Interviewer: The target comes from intraflagellar transport protein 122 homolog: MQEIYAIRWSPTGPGTNNPNQQLILASASFDSTVKLWDVELGKLLYSLNGHKDPVYSVAFSPNGEYLASGSLDKSMHIWSLKDGKIVKTYTGNGGIFEVCWNKEGDKLAACFANNTLCVLDFRM

The starting binder is this antibody Fv: VH: QVQLVQSGAEVKKPGASVKVSCKASGYTSGIARVNWMRQAPGQGLEWMGWIFVQKGETTYADKFQGRVTFTLDTSISTAYMELSRLRSDDTAVYYCARLQFDFASVTVTRIWGQGTLVTVSS VL: DVVMTQSPLSLPVTLGQPASISCRSSQSLVYIDGDSILHWYLQKPGQSPQLLIYEASNRASGVPDRFSGSGSGTDFTLKISRVEAEDVGVYYCMQDLHRPYTFGQGTKLEIK

In silico complex, binder last:
Amino acid sequence: MQEIYAIRWSPTGPGTNNPNQQLILASASFDSTVKLWDVELGKLLYSLNGHKDPVYSVAFSPNGEYLASGSLDKSMHIWSLKDGKIVKTYTGNGGIFEVCWNKEGDKLAACFANNTLCVLDFRM
Amino acid sequence: QVQLVQSGAEVKKPGASVKVSCKASGYTSGIARVNWMRQAPGQGLEWMGWIFVQKGETTYADKFQGRVTFTLDTSISTAYMELSRLRSDDTAVYYCARLQFDFASVTVTRIWGQGTLVTVSS
Amino acid sequence: DVVMTQSPLSLPVTLGQPASISCRSSQSLVYIDGDSILHWYLQKPGQSPQLLIYEASNRASGVPDRFSGSGSGTDFTLKISRVEAEDVGVYYCMQDLHRPYTFGQGTKLEIK
């Protein structure tokens, strides 16, 4: 059994890739994986493997196309949920405990173990 | 081991409402949906909809939209189905069924309550 | 709505003999991962339905290996290799890929 540090629902409704309110969930795990689930059907959709240490935080972009994950391995990966691949990696100076997107989905914030905050541009 | 215990049989008159409870016991883990089905005497099973325990989000089958409401009381691990404006053809056994999802093992457990007979007669 | 059609609706079987129940859906039940989202339930007399087979071919926990499911897409079969007295009841196929979720009409299995 693997401990899960965080779970997050994918965004739903108009303007997202989930307008019909499918029950899609992302999980951040102590085993260094990020997983996406269809909890309506009880199915694992992706096992997103790329972190080397526990994953503490996940966050969907506002339209649901991307997932950001922050890990003790000092990296944040941005995953495309179309194909489950890493599209960008940011490496900081410490473990990353919190990630979030701005409303527009063109910036991310990361909270590091040393209590610093970094704001990052995405696609800019 | 999770069990679902439903409230007892009810007799109602046409036009009334009924609220059936479905209490989960022996259960502490987090991702679950509660489905509601019914089965008229001598008939097959009919899905009424579900409520998602963690978000309270509901889906109702079109046939019951506007007449049925699903609610939760998470403090006592109980789901409710309320059906209003009852008619004689609403006489049925009503079932709750809980889908329990375990992330660690990627397993789904489907557990049904014992059923609640609702009789609608004048 | 997806219509689930079972055949036969009544199935008298001699004890110890095989039984086979067919289920056809009006739409494909294939999910994006290639699995067919079709389940089989048994409702024994006076009881609530019990899951036998999930996702076309997987036996639920505690279900004897004389039960097997097969098929994909729109055509599915439940087989019982040797019918026992405890297998009496009504068998339903059910899909929960497309809302509303729908059941077949039921197949009543009886010992003759």

What does the site look like?

Designer: It lies mostly on strands, with a short helix and some loop residues. The target offers hydrophobic side chains such as Trp9, Leu23, Leu25, Trp37, Val39 and Leu41, along with charged Asp38, Glu40 and Lys43. Numbering runs sequentially along each chain and follows no antibody scheme. All structures here are models, and the binding effects estimated from them have not been tested experimentally.

Interviewer: The first mutant takes heavy tryptophan 50 to lysine, heavy phenylalanine 101 to serine and light tyrosine 101 to asparagine. What happens?

Designer: Predicted binding is weaker, so the starting design remains the parent sequence. There, heavy Trp50 in CDR-H2 rests on target Leu23, heavy Phe101 in CDR-H3 covers target Trp37, Val39 and Gly42, and light Tyr101 in CDR-L3 hydrogen-bonds to target Glu40. The mutant cannot be placed reliably, so its contacts are unknown. Losing three aromatic rings plausibly costs packing, but no single mutation can be blamed.

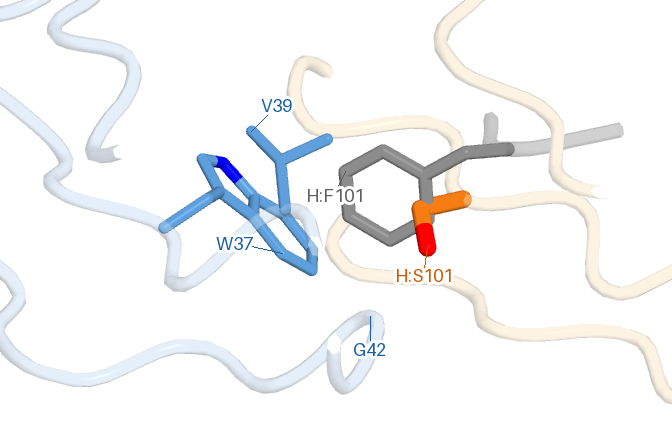
Heavy phenylalanine 101 (gray) to serine (orange), with target Trp37, Val39 and Gly42 in blue. The close-ups each come from a single predicted structure, whose polar contacts are dashed; the text counts only contacts that most of the models share.

Interviewer: What about heavy phenylalanine 52 to leucine, in CDR-H2?

Designer: It scores far above the parent sequence and takes its place. Phenylalanine touches target Trp9, Leu23 and Val39, whereas leucine in this model keeps only Trp9. Heavy Ile31 also reaches Trp9 now, while heavy Val108 leaves target Gly42. These contacts alone do not explain so large a gain. Perhaps the smaller side chain lets the neighboring loops settle more comfortably.

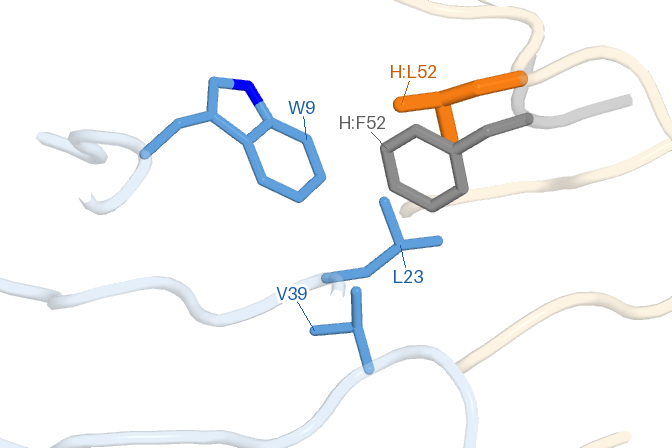
Heavy phenylalanine 52 to leucine, beside target Trp9, Leu23 and Val39.

Interviewer: How does a mutant fare with heavy isoleucine 31 to tyrosine, heavy lysine 55 to methionine and light aspartate 35 to glutamine?

Designer: Its predicted binding is much weaker, and none is kept. In CDR-H1, heavy Tyr31 retains isoleucine's contact with target Val39 but loses Trp9. Heavy Leu52 also loses Trp9, although heavy Met55 in CDR-H2 lies against it as lysine does. In CDR-L1, light Gln35 only grazes target Lys43, where aspartate forms a salt bridge. Both the disturbed packing and the missing charge may contribute.

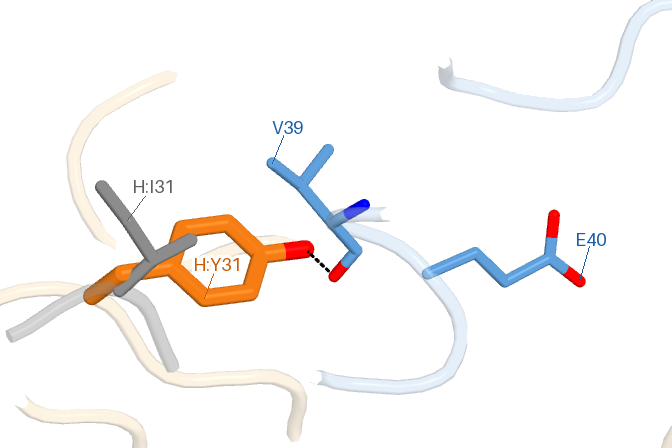
Heavy isoleucine 31 to tyrosine near target Val39 and Glu40, with the old binder overlaid on the new pose.

Interviewer: And heavy arginine 33 to leucine, heavy phenylalanine 101 to isoleucine and light aspartate 96 to isoleucine?

Designer: Predicted binding is stronger, and all three enter the parent sequence. Heavy Leu33 in CDR-H1 stays against target Glu40, giving up arginine's hydrogen bond to that backbone and its contact with target Leu23. Heavy Trp50 gains a hydrogen bond to Glu40. Heavy Ile101 holds target Trp37 and Val39, leaving Gly42 to heavy Leu99. In CDR-L3, light Ile96 packs against target Leu41, which aspartate hardly reaches. A hydrophobic partner should suit that leucine, though the mutations' contributions cannot be separated.

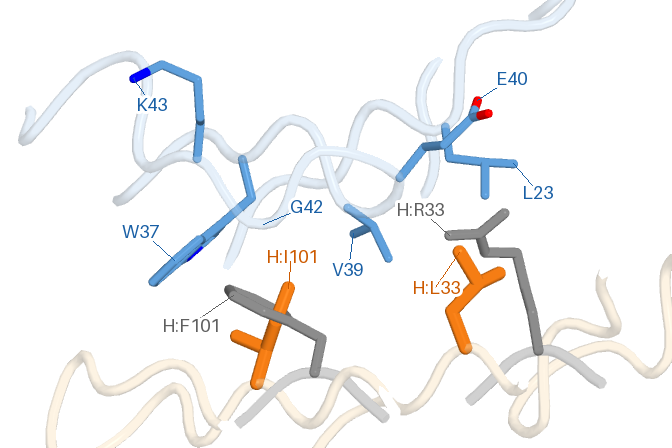
Heavy phenylalanine 101 to isoleucine and arginine 33 to leucine, with target Leu23, Trp37, Val39, Glu40 and Gly42.

Interviewer: What does light leucine 97 to glutamate do?

Designer: Predicted binding is essentially unchanged, so leucine stays. Either side chain at this CDR-L3 position only brushes target Leu41, which may be why the added charge matters little.

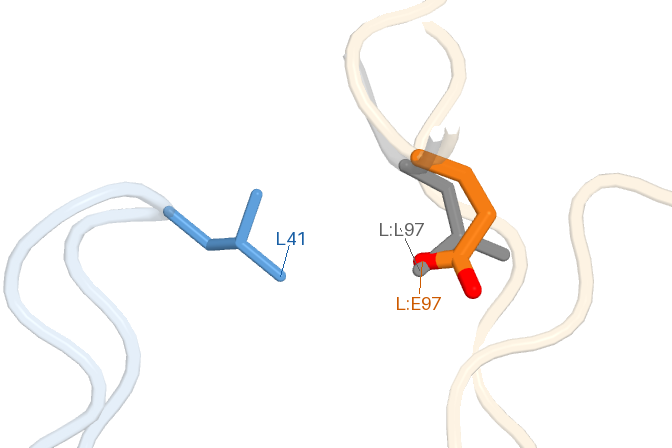
Light leucine 97 to glutamate, near target Leu41.

Interviewer: Take heavy leucine 52 to tyrosine, light isoleucine 96 to valine and light arginine 99 to phenylalanine. Where does that mutant score?

Designer: Far below the parent sequence, which is retained. Heavy Tyr52 touches target Trp9 but misses Leu23, both of which leucine reaches in the current parent sequence. The shorter light Val96 nearly loses target Leu41. Light Phe99 in CDR-L3 lies against target Glu40 but cannot replace arginine's salt bridge. Any of these could hurt, and a penalty for the ring at heavy 52 would agree with the earlier preference for leucine.

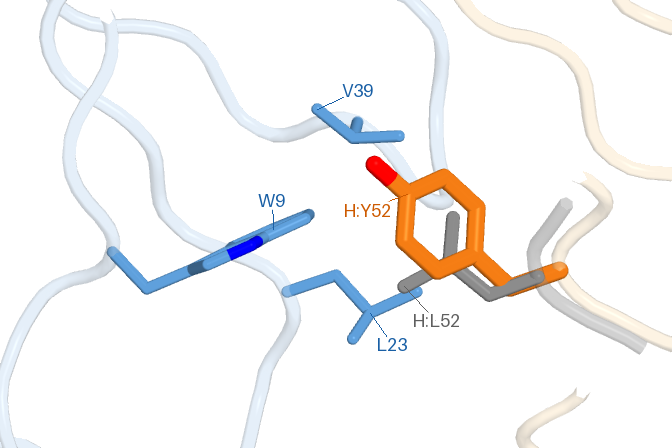
Heavy leucine 52 to tyrosine, with target Trp9, Leu23 and Val39.

Interviewer: What about two CDR-H3 mutations, heavy phenylalanine 103 to leucine and heavy serine 105 to alanine?

Designer: This mutant scores above the parent sequence, and both mutations carry forward. Leucine keeps phenylalanine's contacts with target Ile4, Leu25 and Trp37 while dropping Ile7 and Ser27. Meanwhile, heavy Ile31 gains target Leu25 and heavy Val108 gains target Trp37, suggesting that less bulk lets neighbors close in. Neither residue at heavy 105 makes a lasting target contact, but alanine could still influence the loop's shape.

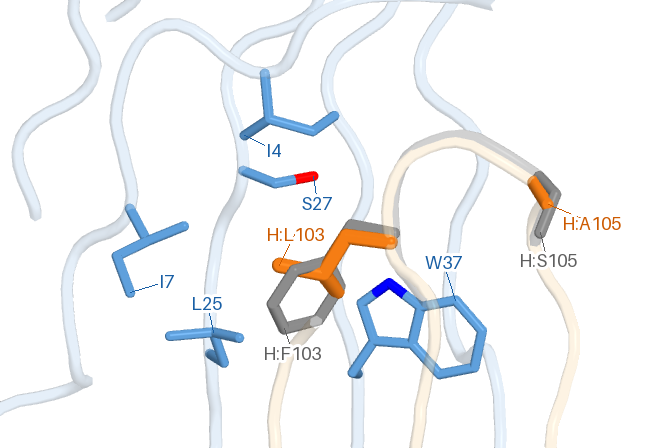
Heavy phenylalanine 103 to leucine and serine 105 to alanine, with target Ile4, Ile7, Leu25, Ser27 and Trp37.

Interviewer: And light tyrosine 31 to isoleucine, in CDR-L1?

Designer: It scores about level with the parent sequence, which keeps tyrosine. That tyrosine hydrogen-bonds to target Asp38 and lies against Asp38, Leu41, Lys43 and Leu45. Isoleucine reaches only Lys43, and light Ile37 and Glu55 stop packing against that lysine. The contacts do not explain why these losses cost so little.

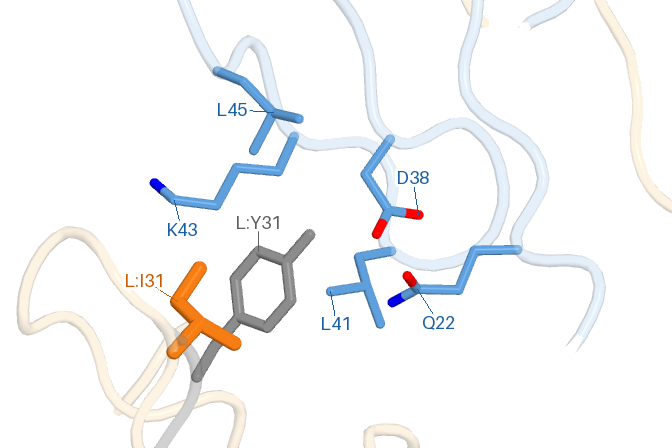
Light tyrosine 31 to isoleucine, among target Asp38, Leu41, Lys43 and Leu45.

Interviewer: What follows from heavy arginine 110 to threonine, in CDR-H3?

Designer: Predicted binding hardly moves, and the mutation is not adopted. Arginine hydrogen-bonds to the backbone of target Leu41, while threonine has no persistent contact. That bond appears to add little, perhaps because water can satisfy the same groups.

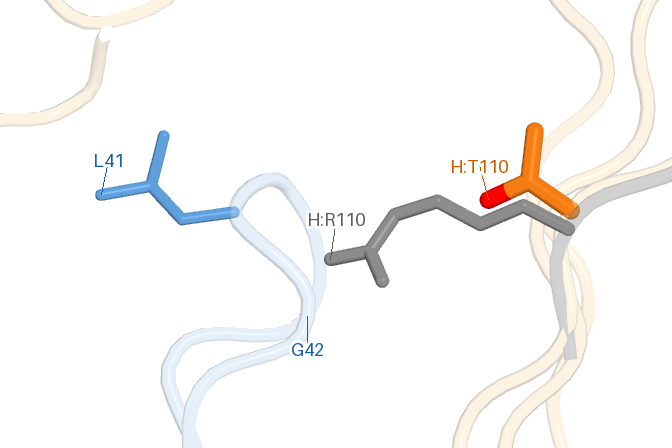
Heavy arginine 110 to threonine, near target Leu41 and Gly42.

Interviewer: How about light tyrosine 101 to arginine?

Designer: The two score about the same, so tyrosine remains. Its ring packs against target Glu40 and its hydroxyl supplies a hydrogen bond. Arginine bonds to the Glu40 backbone, and light Arg99 gains a bond to the backbone of target Asn20. One set of polar contacts may simply offset the other.

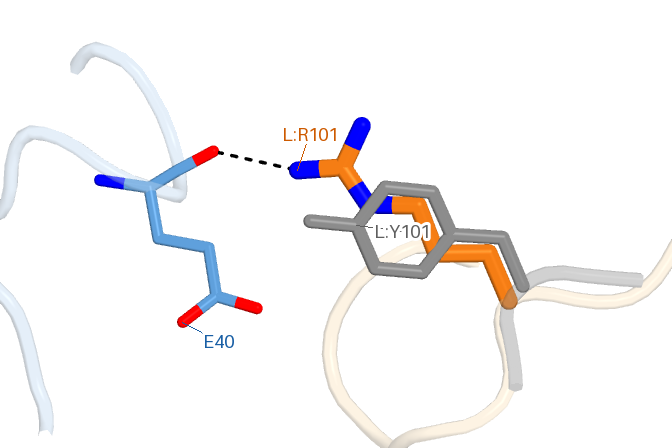
Light tyrosine 101 to arginine, beside target Glu40.

Interviewer: What happens with heavy leucine 33 to tyrosine, heavy leucine 52 to lysine and light glutamate 55 to alanine?

Designer: Predicted binding is weaker, leaving the parent sequence in place. Heavy Tyr33 adds target Val39 to the Glu40 contact, but heavy Lys52 lets go of target Trp9 and Leu23. In CDR-L2, light Ala55 loses glutamate's salt bridge and packing with target Lys43. Placing a charge by a hydrophobic patch and removing a charge pair are both plausible costs.

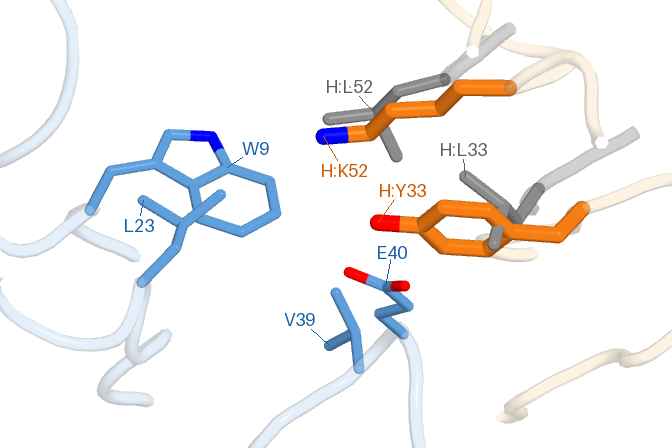
Heavy leucine 33 to tyrosine and leucine 52 to lysine, with target Trp9, Leu23, Val39 and Glu40.

Interviewer: And heavy isoleucine 101 to tryptophan, light isoleucine 37 to tryptophan and light isoleucine 96 to methionine?

Designer: That mutant scores far below the parent sequence and is set aside. Heavy Trp101 keeps target Trp37 and Val39, adds Gly42 and Lys43, and hydrogen-bonds to the Val39 backbone. Light Trp37 in CDR-L1 still meets target Leu41 and Lys43, and light Met96 still meets Leu41. However, heavy Val108 loses target Trp37, and light Glu55 no longer packs against target Lys43. Crowding by the larger side chains is a possible explanation.

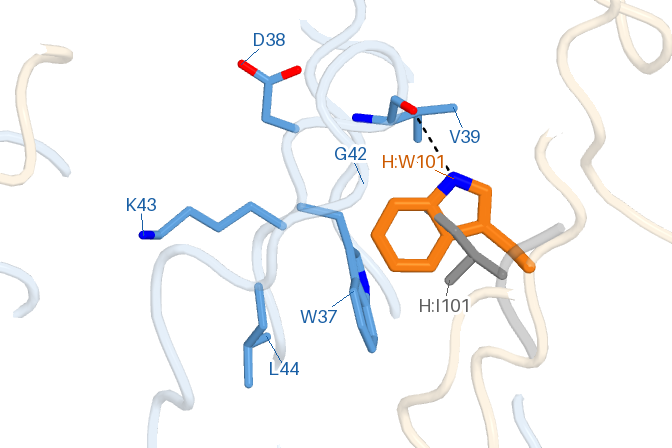
Heavy isoleucine 101 to tryptophan, among target Trp37, Val39, Gly42 and Lys43.

Interviewer: What of heavy isoleucine 101 to phenylalanine, heavy leucine 103 to glutamine and light isoleucine 96 to valine?

Designer: Predicted binding is much weaker, so the parent sequence stands. Heavy Phe101 keeps target Trp37 but trades Val39 for Gly42, and light Val96 again scarcely reaches target Leu41. Heavy Gln103 meets target Ile4, Leu25 and Trp37 just as leucine does, but burying a polar amide there is probably unfavorable. Heavy Leu99, Val106 and Val108 also lose contacts, suggesting a wider disturbance of CDR-H3.

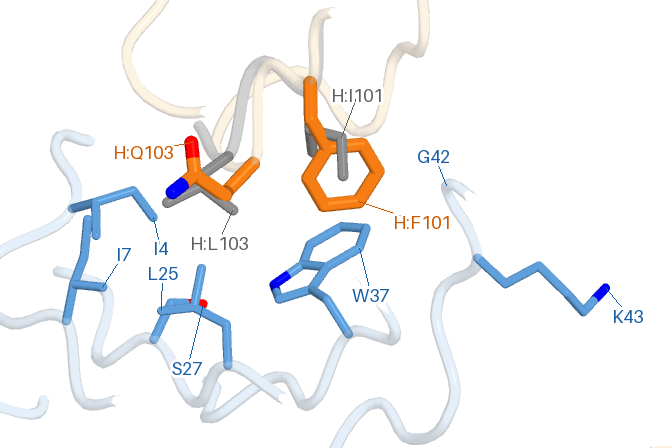
Heavy leucine 103 to glutamine and isoleucine 101 to phenylalanine, with target Ile4, Leu25, Trp37 and Gly42.

Interviewer: How do heavy leucine 33 to glutamate and light isoleucine 96 to phenylalanine fare?

Designer: Together they score below the parent sequence, and neither is kept. Heavy Glu33 still sits against target Glu40, where like charges may repel. Light Phe96 retains target Leu41, but light Ile37 loses it, possibly displaced by the ring.

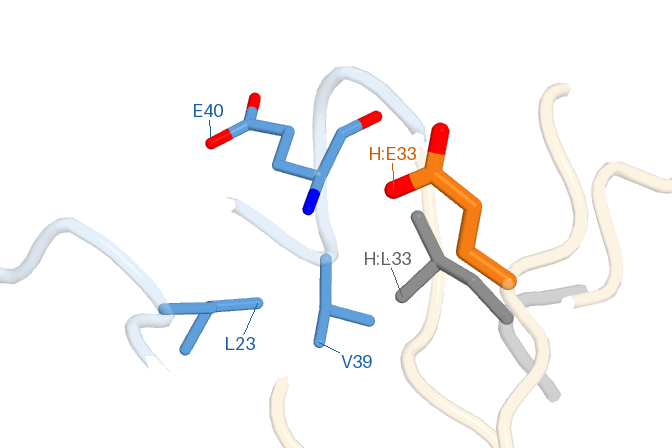
Heavy leucine 33 to glutamate, near target Leu23, Val39 and Glu40.

Interviewer: Which design is best overall?

Designer: The one carrying heavy Leu33, Leu52, Ile101, Leu103 and Ala105 with light Ile96. Its predicted binding is far stronger than the starting design's, and its interface is modeled with confidence.

Its sequence is: VH: QVQLVQSGAEVKKPGASVKVSCKASGYTSGIALVNWMRQAPGQGLEWMGWILVQKGETTYADKFQGRVTFTLDTSISTAYMELSRLRSDDTAVYYCARLQIDLAAVTVTRIWGQGTLVTVSS VL: DVVMTQSPLSLPVTLGQPASISCRSSQSLVYIDGDSILHWYLQKPGQSPQLLIYEASNRASGVPDRFSGSGSGTDFTLKISRVEAEDVGVYYCMQILHRPYTFGQGTKLEIK

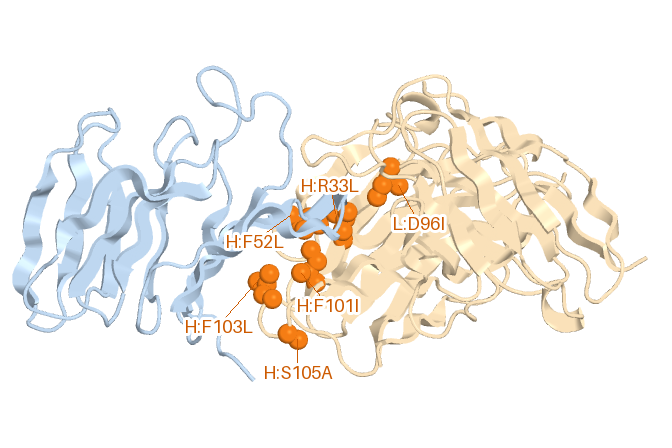
The whole final complex, with the target pale blue, the binder pale orange and side chains that differ from the start as orange spheres.

Interviewer: So what does this target want from a binder?

Designer: The predictions favor medium-sized aliphatic side chains on its hydrophobic surface. The clearest case is leucine at heavy 52, against target Trp9 and Leu23. Combined mutations also support heavy Ile101 and Leu103 around target Trp37, light Ile96 against target Leu41, and heavy Leu33 beside target Glu40.

The favored design also gives the target's charges partners: light Asp33, Asp35 and Glu55 for Lys43, and light Arg99 with hydrogen bonds from heavy Trp50 and light Tyr101 for Glu40. Light 31, 97 and 101 and heavy 110 each tolerate the one mutation tried alone.

The predictions argue against an aromatic ring at heavy 52. Less certainly, because the mutations come in groups, they disfavor polar residues on the hydrophobic patches, extra bulk at heavy 101, a shorter or bulkier residue at light 96, an acid facing target Glu40, and the loss of salt bridges.